The surface covered by the binder on this SWIM-type domain-containing protein, from a Thermoprotei archaeon, consisted of largely hydrophobic strands flanked by loops and a helical segment. The binder was a minibinder of 77 residues. All structures and outcomes were computational predictions, and none of the effects on binding has been measured experimentally.

Target sequence: MCNLDKAFQKFEECMIKKGKSLSFIKRCRKRLRDVVKVKENMWIVKGRPSLGDWYSAYIVVYIEEKKRYMCSCQSPERAFSGKRRKELCSHVGAVILYNMVHRNEHAY

Starting binder: NEIEIELKSGRKAVLYILKDGVSPVGKGSVKDIFRFPRQIQPWREGDEYVAFDFKKDRKKRRFKTLDELVEYLRSLN

Co-folded model of the target and the binder:
């Protein structure tokens, strides 16, 4: 099994455990080629209208002090709420998959 | 590969030049990073650049060059 197949299998298991659908996982896989790492804790994910996007690009950051990803598609108010965890979007999912493929993993 | 931009308000941003487009990112805190891409979305169409303003007038603008796009972005609040 090549490194890419191992990464996809690990990602699928992780996402199913978090209650994500197979269609969500498929969308994340489709976005993989659109992920670009621009800084240590920052990625840009190209927007795709066929995947429901209305922005041309989405910014994903990893916040070390919170050990969480955030995406520019998410409300800042909800991101800073102490009472709710941010729902995982397919842009963040794609970045998580990207990191598994390139062995740049962070805790989710 | 990146162009630093200071807006009229004094806010700072970076425009990342990617192989098939451009992407705006604010500078500073997480709030600042997300503020710029939520305000304005530039992208590439062929040899031209396009920007759509989500917050002010919701108008699509076209620019023949990257320099014209950057000058426009610098004119924003």
């Amino acid at each position: 099994m090549c490194n890419l197949d191992k990464a996809f299998q690990k990602f699928e298991e992780c996402m199913i455990k978090k209650g994500k659908s197979l269609s969500f996982i498929k969308r994340c896989r489709k976005r993989l080629r659109d992920v670009v790492k621009v800084k240590e804790n920052m990625w840009i994910v190209k927007g795709r209208p066929s995947l429901g996007d209305w922005y041309s690009a989405y910014i994903v950051v990893y916040i070390e002090e919170k050990k969480r990803y955030m995406c520019s598609c998410q409300s800042p108010e909800r991101a800073f709420s102490g009472k709710r965890r941010k729902e995982l979007c397919s842009h963040v999912g794609a970045v998580i998959l990207y990191n598994m493929v390139h062995r740049n993993e962070h805790a989710y | 590969n990146e162009i630093e931009i200071e807006l009229k308000s004094g806010r700072k941003a970076v425009l990342y030049i990617l192989k098939d487009g451009v992407s705006p990112v604010g500078k500073g805190s997480v709030k600042d990073i997300f503020r710029f891409p939520r305000q304005i979305q530039p992208w590439r169409e062929g040899d031209e650049y396009v920007a759509f303003d989500f917050k002010k007038d919701r108008k699509k603008r076209r620019f023949k060059t990257l320099d014209e796009l950057v000058e426009y972005l610098r004119s924003l609040n």

The first mutant, F34R/R38Q, changed two residues in the binder's first helix. F34 had rested on target I59, V61, M70, C71 and S72, while R38 had hydrogen-bonded to the backbone of S72 and Q74 and touched P76. It scored far below the starting design and had no reliable pose. A charge in a hydrophobic site was a plausible cause, although the two changes were not separated.

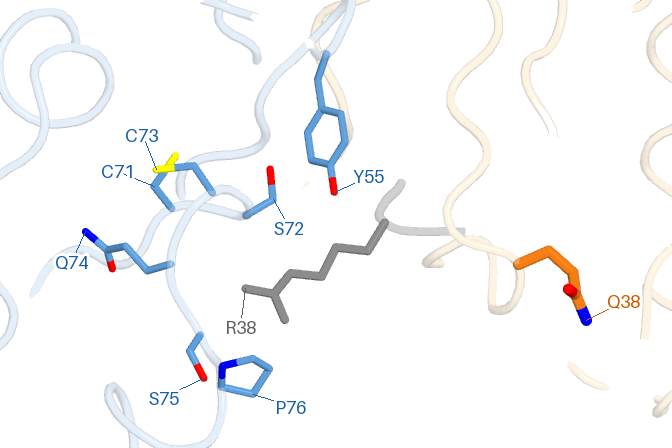
R38Q on the earlier pose near target S72, Q74 and P76, with the old side chain gray, the new one orange and target residues blue. Dashes in these pictures mark polar contacts in a single prediction; only those that persist from model to model count as bonds in the text.

S9G/K60E replaced two binder loop residues that had no steady target contact. The predicted effect was strongly negative, and the binding mode became uncertain. The contacts offered no explanation.

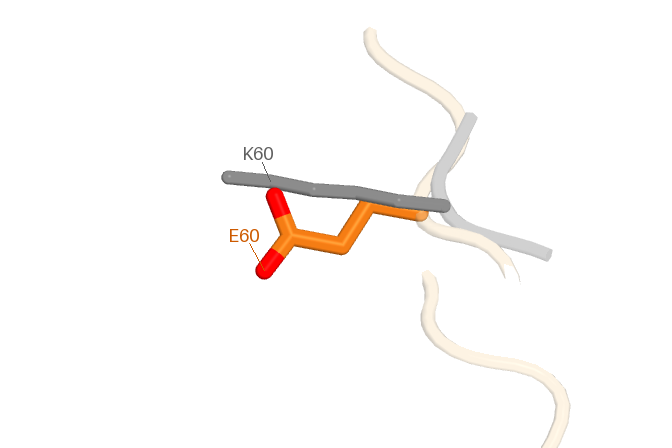
K60E on the earlier pose, with no target residue close enough to draw.

F54Y added a hydroxyl to a binder loop residue lying against target Y55. This mutant was predicted to bind better and became the working design. The tyrosine kept that contact, met target W54 and hydrogen-bonded to its backbone, suggesting that the site suited an aromatic ring with a polar tip.

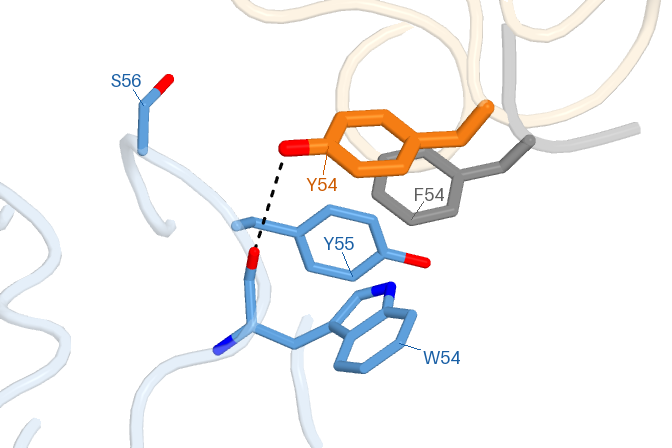
F54Y beside target W54, Y55 and S56.

F34Y made the same substitution at the binder ring seated among target I59, V61 and M70. It was predicted to destabilize the complex greatly, and no dependable pose emerged. This site may have lacked room or a partner for a hydroxyl.

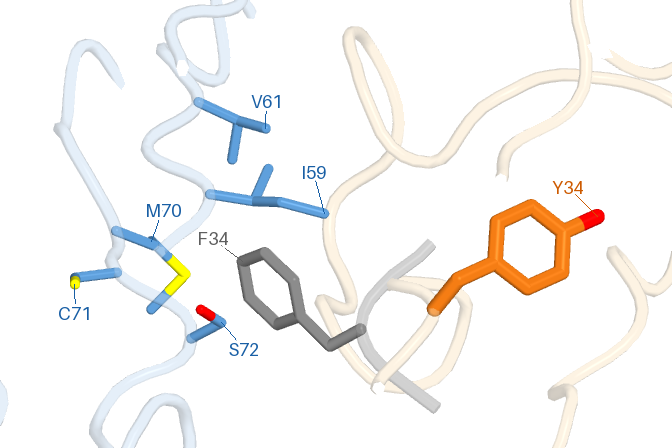
F34Y with target I59, V61, M70, C71 and S72.

F34H put a smaller, more polar ring on that patch. The mutant scored far below the working design and could not be placed with confidence. As with tyrosine, polarity probably suited these hydrophobic neighbors poorly.

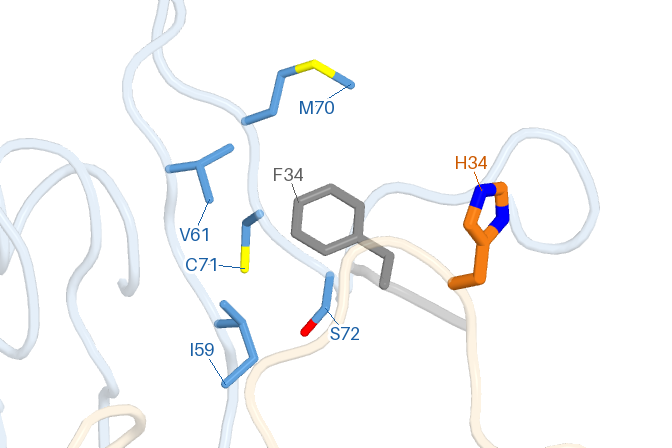
F34H on the earlier pose, among target I59, V61 and M70.

R38H removed a binder arginine that by then touched target S75 and formed hydrogen bonds with Y55 and the S72 backbone. The predicted effect was positive, and the change was kept. H38 had no steady contact in this model, although neighboring Q39 gained one with target Y55, so the reason remained unclear.

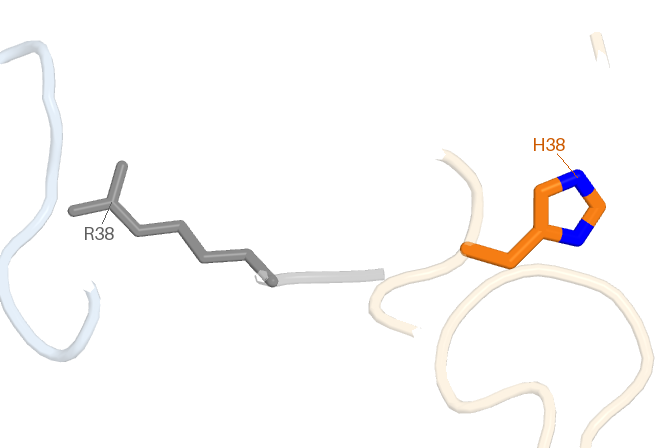
R38H with the old binder laid onto the new pose and no target residue near enough to draw.

K31R altered a binder helix residue that leaned on target F80. Despite keeping its charge, the mutant was predicted to bind far worse. Its pose was uncertain, and the contacts did not account for so large an effect.

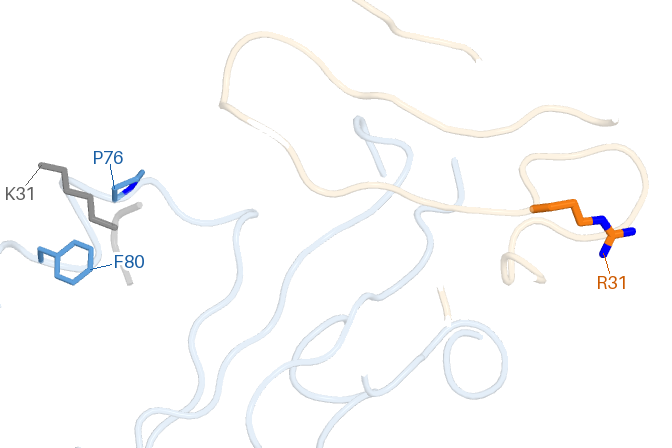
K31R on the earlier pose, near target P76 and F80.

H38Q replaced the binder histidine, still without a steady partner. It scored far below the working design. Glutamine touched target Y55 and hydrogen-bonded to the S72 and Q74 backbone, while binder Q39 lost its contact with Y55 and Q41 lost contacts with S56 and A57. Those losses may have outweighed the new bonds.

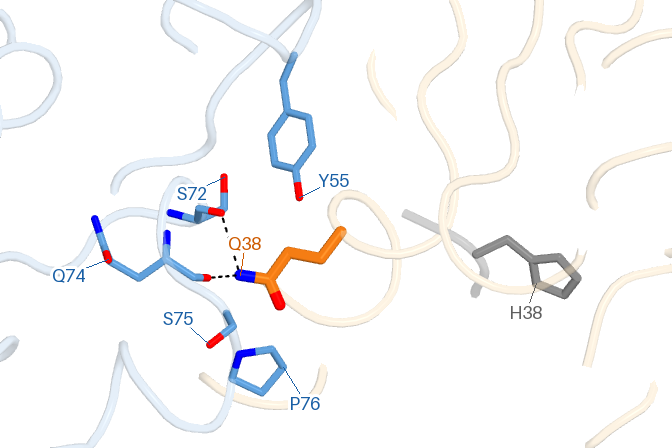
H38Q near target Y55, S72 and Q74, with the old binder laid onto the new pose.

Y16W/K31L combined changes to the binder tyrosine lying on target V38 and K39 and the lysine against F80. The pair was predicted to destabilize the complex severely and yielded no trustworthy pose. Added bulk or lost charge could have been responsible.

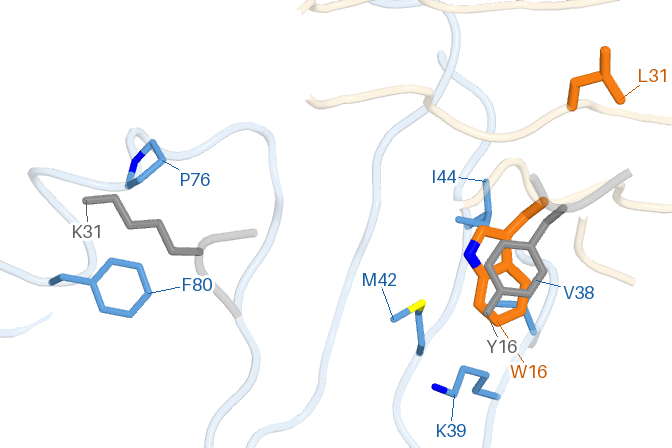
Y16W/K31L on the earlier pose, with target V38, K39 and F80.

G21I added a branched side chain in the binder's third strand, where glycine had no regular contact. The predicted effect was strongly negative, with no clear binding mode. Isoleucine may have hindered a backbone shape that glycine allowed.

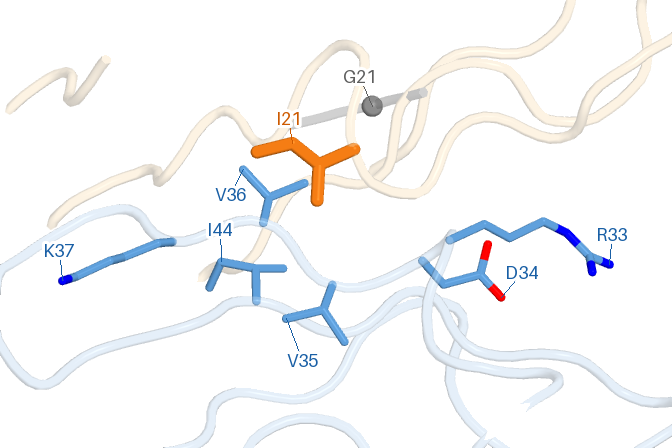
G21I on the earlier pose, near target D34, V36 and I44.

F34R by itself exchanged the binder ring on target I59, V61 and M70 for a charged chain. It was predicted to bind far worse, again without a reliable pose. This change alone thus sufficed for a loss like the first mutant's, consistent with a site that needed a nonpolar residue.

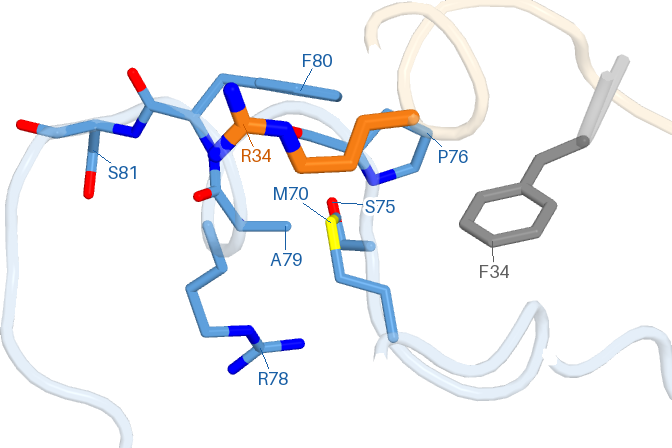
F34R on the earlier pose, near target M70, P76 and F80.

L18I/K31W changed the binder residues touching target I44 and F80, respectively. The mutant scored far below the working design, and its placement was unresolved. Neither the altered branching nor the large ring could be singled out as the cause.

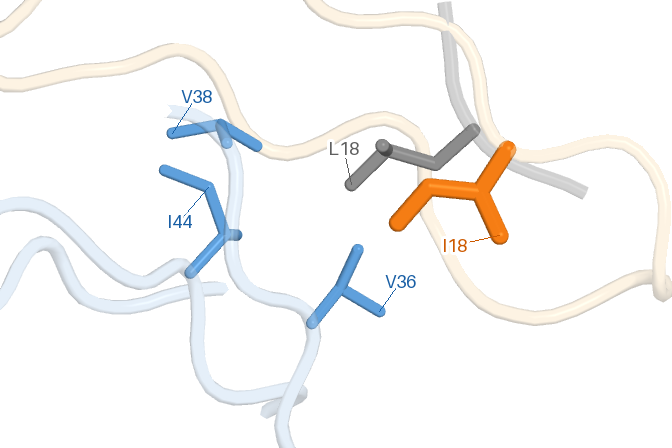
L18I on the earlier pose, beside target V36, V38 and I44.

Q39Y replaced the binder glutamine resting on target Y55. It was predicted to bind worse. The new ring found no lasting partner, and binder Q41 lost contacts with S56 and A57. A salt bridge gained between binder R35 and target E77 apparently did not compensate.

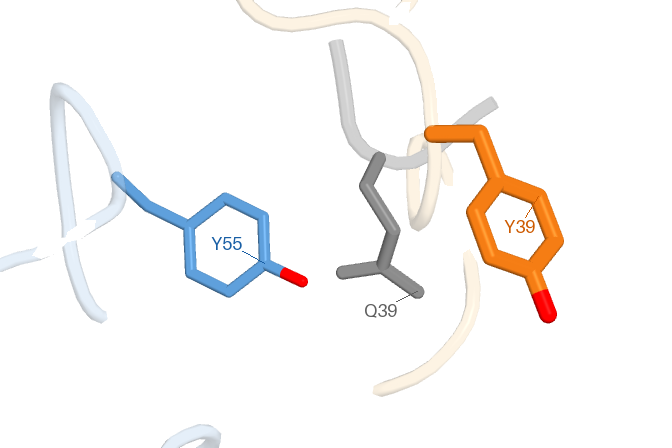
Q39Y beside target Y55.

K31R/P37A changed the binder lysine on target F80 together with a helix proline that no longer made steady contact. The pair was predicted to stabilize the complex and became the working design. R31 stayed on F80, A37 only grazed target Y55, I59 and S72, and binder Y16, V25 and V30 gained contacts with the target strands. Since K31R alone had scored far lower, the alanine made the difference in this pairing, perhaps by relaxing the helix, but it was never tried alone.

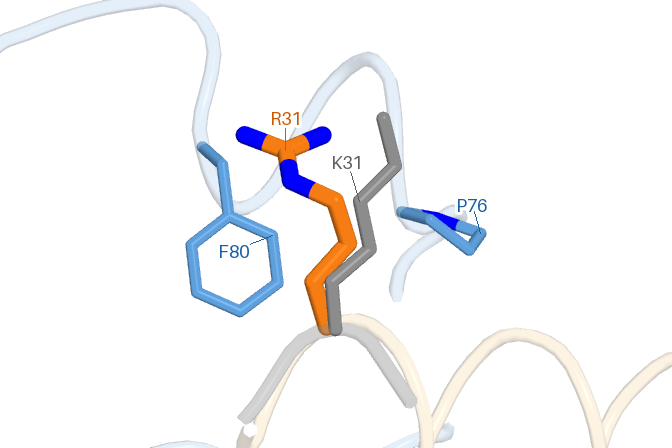
K31R with target P76 and F80.

R31I placed a branched hydrophobic residue where the binder arginine met target F80. The predicted effect was negative. Isoleucine still reached F80, while hydrogen bonds around target S56 were rearranged. Touching the ring was evidently not enough, and a long, flexible chain may have fitted better.

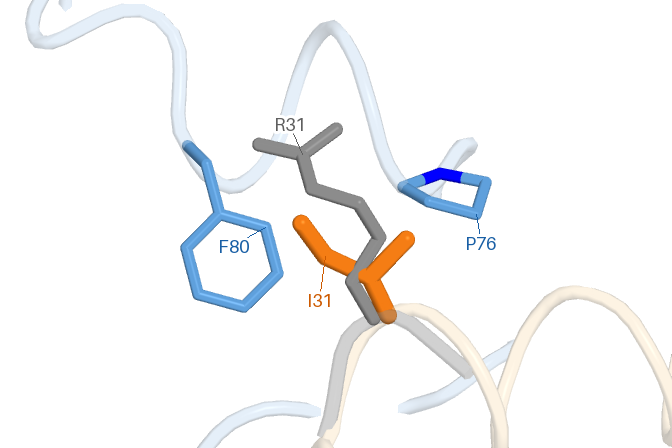
R31I with target P76 and F80.

G21I was then made in the newer working design, where the binder glycine still had no steady partner. It was predicted to destabilize the complex, though less than before. Isoleucine reached target I44 and K46, but binder V25 left I44, and R35 lost P76 and its salt bridge to E77. The added bulk may have shifted the binder.

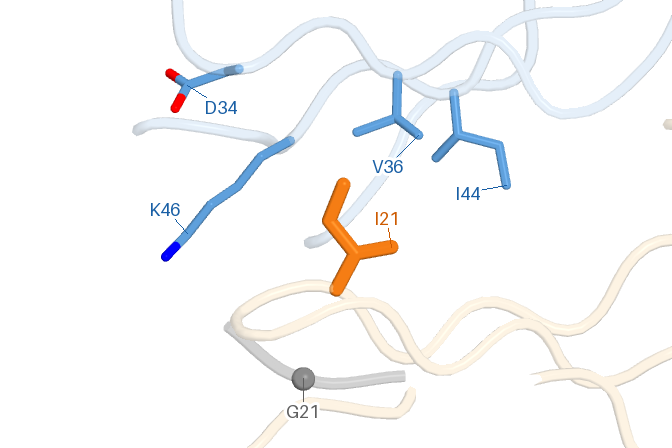
G21I among target D34, V36, I44 and K46.

H38Q also recurred, with the binder histidine now touching target Y55, S72, S75 and P76 and hydrogen-bonding to the S72 and Q74 backbone. The mutant scored about level with the working design and was not kept. Glutamine preserved those bonds and the Y55 contact, which may explain the tie, although binder R35 lost P76 and E77. The effect of this change thus depended on its background.

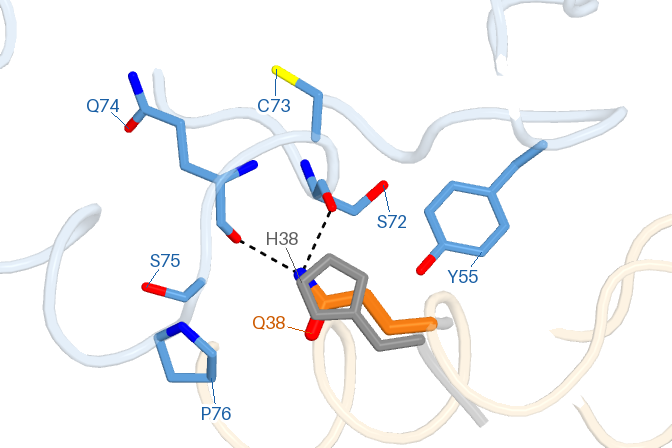
H38Q with target Y55, S72, Q74 and P76.

The best design overall carried K31R/P37A/R38H/F54Y. It was predicted to bind far better than the starting design, and its interface was modeled with confidence.

Final binder: NEIEIELKSGRKAVLYILKDGVSPVGKGSVRDIFRFAHQIQPWREGDEYVAFDYKKDRKKRRFKTLDELVEYLRSLN

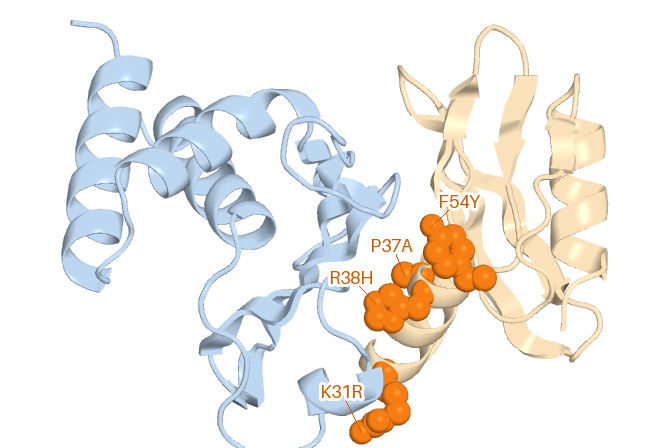
The final complex, with the target pale blue, the binder pale orange and side chains differing from the start as orange spheres.

The predictions favored a hydrophobic center built on binder F34, against target V61, M70, C71, S72 and F80, where tyrosine, histidine and arginine were all strongly disfavored. Binder Y16, L18, V25, V30 and I33 extended the nonpolar cover across the target strands. At the edges, the preferred binder residues were tyrosine at 54, against target W54 and Y55, histidine at 38, with glutamine comparable only in the final background, and arginine at 31, on F80, provided alanine occupied 37. Binder Q41 and P42 made backbone hydrogen bonds to target S56, while binder D20 and R35 formed salt bridges with K46 and E77. Besides polarity at binder position 34, the models argued against isoleucine at 21 or 31 and tyrosine at 39, and added contacts did not by themselves improve predicted binding.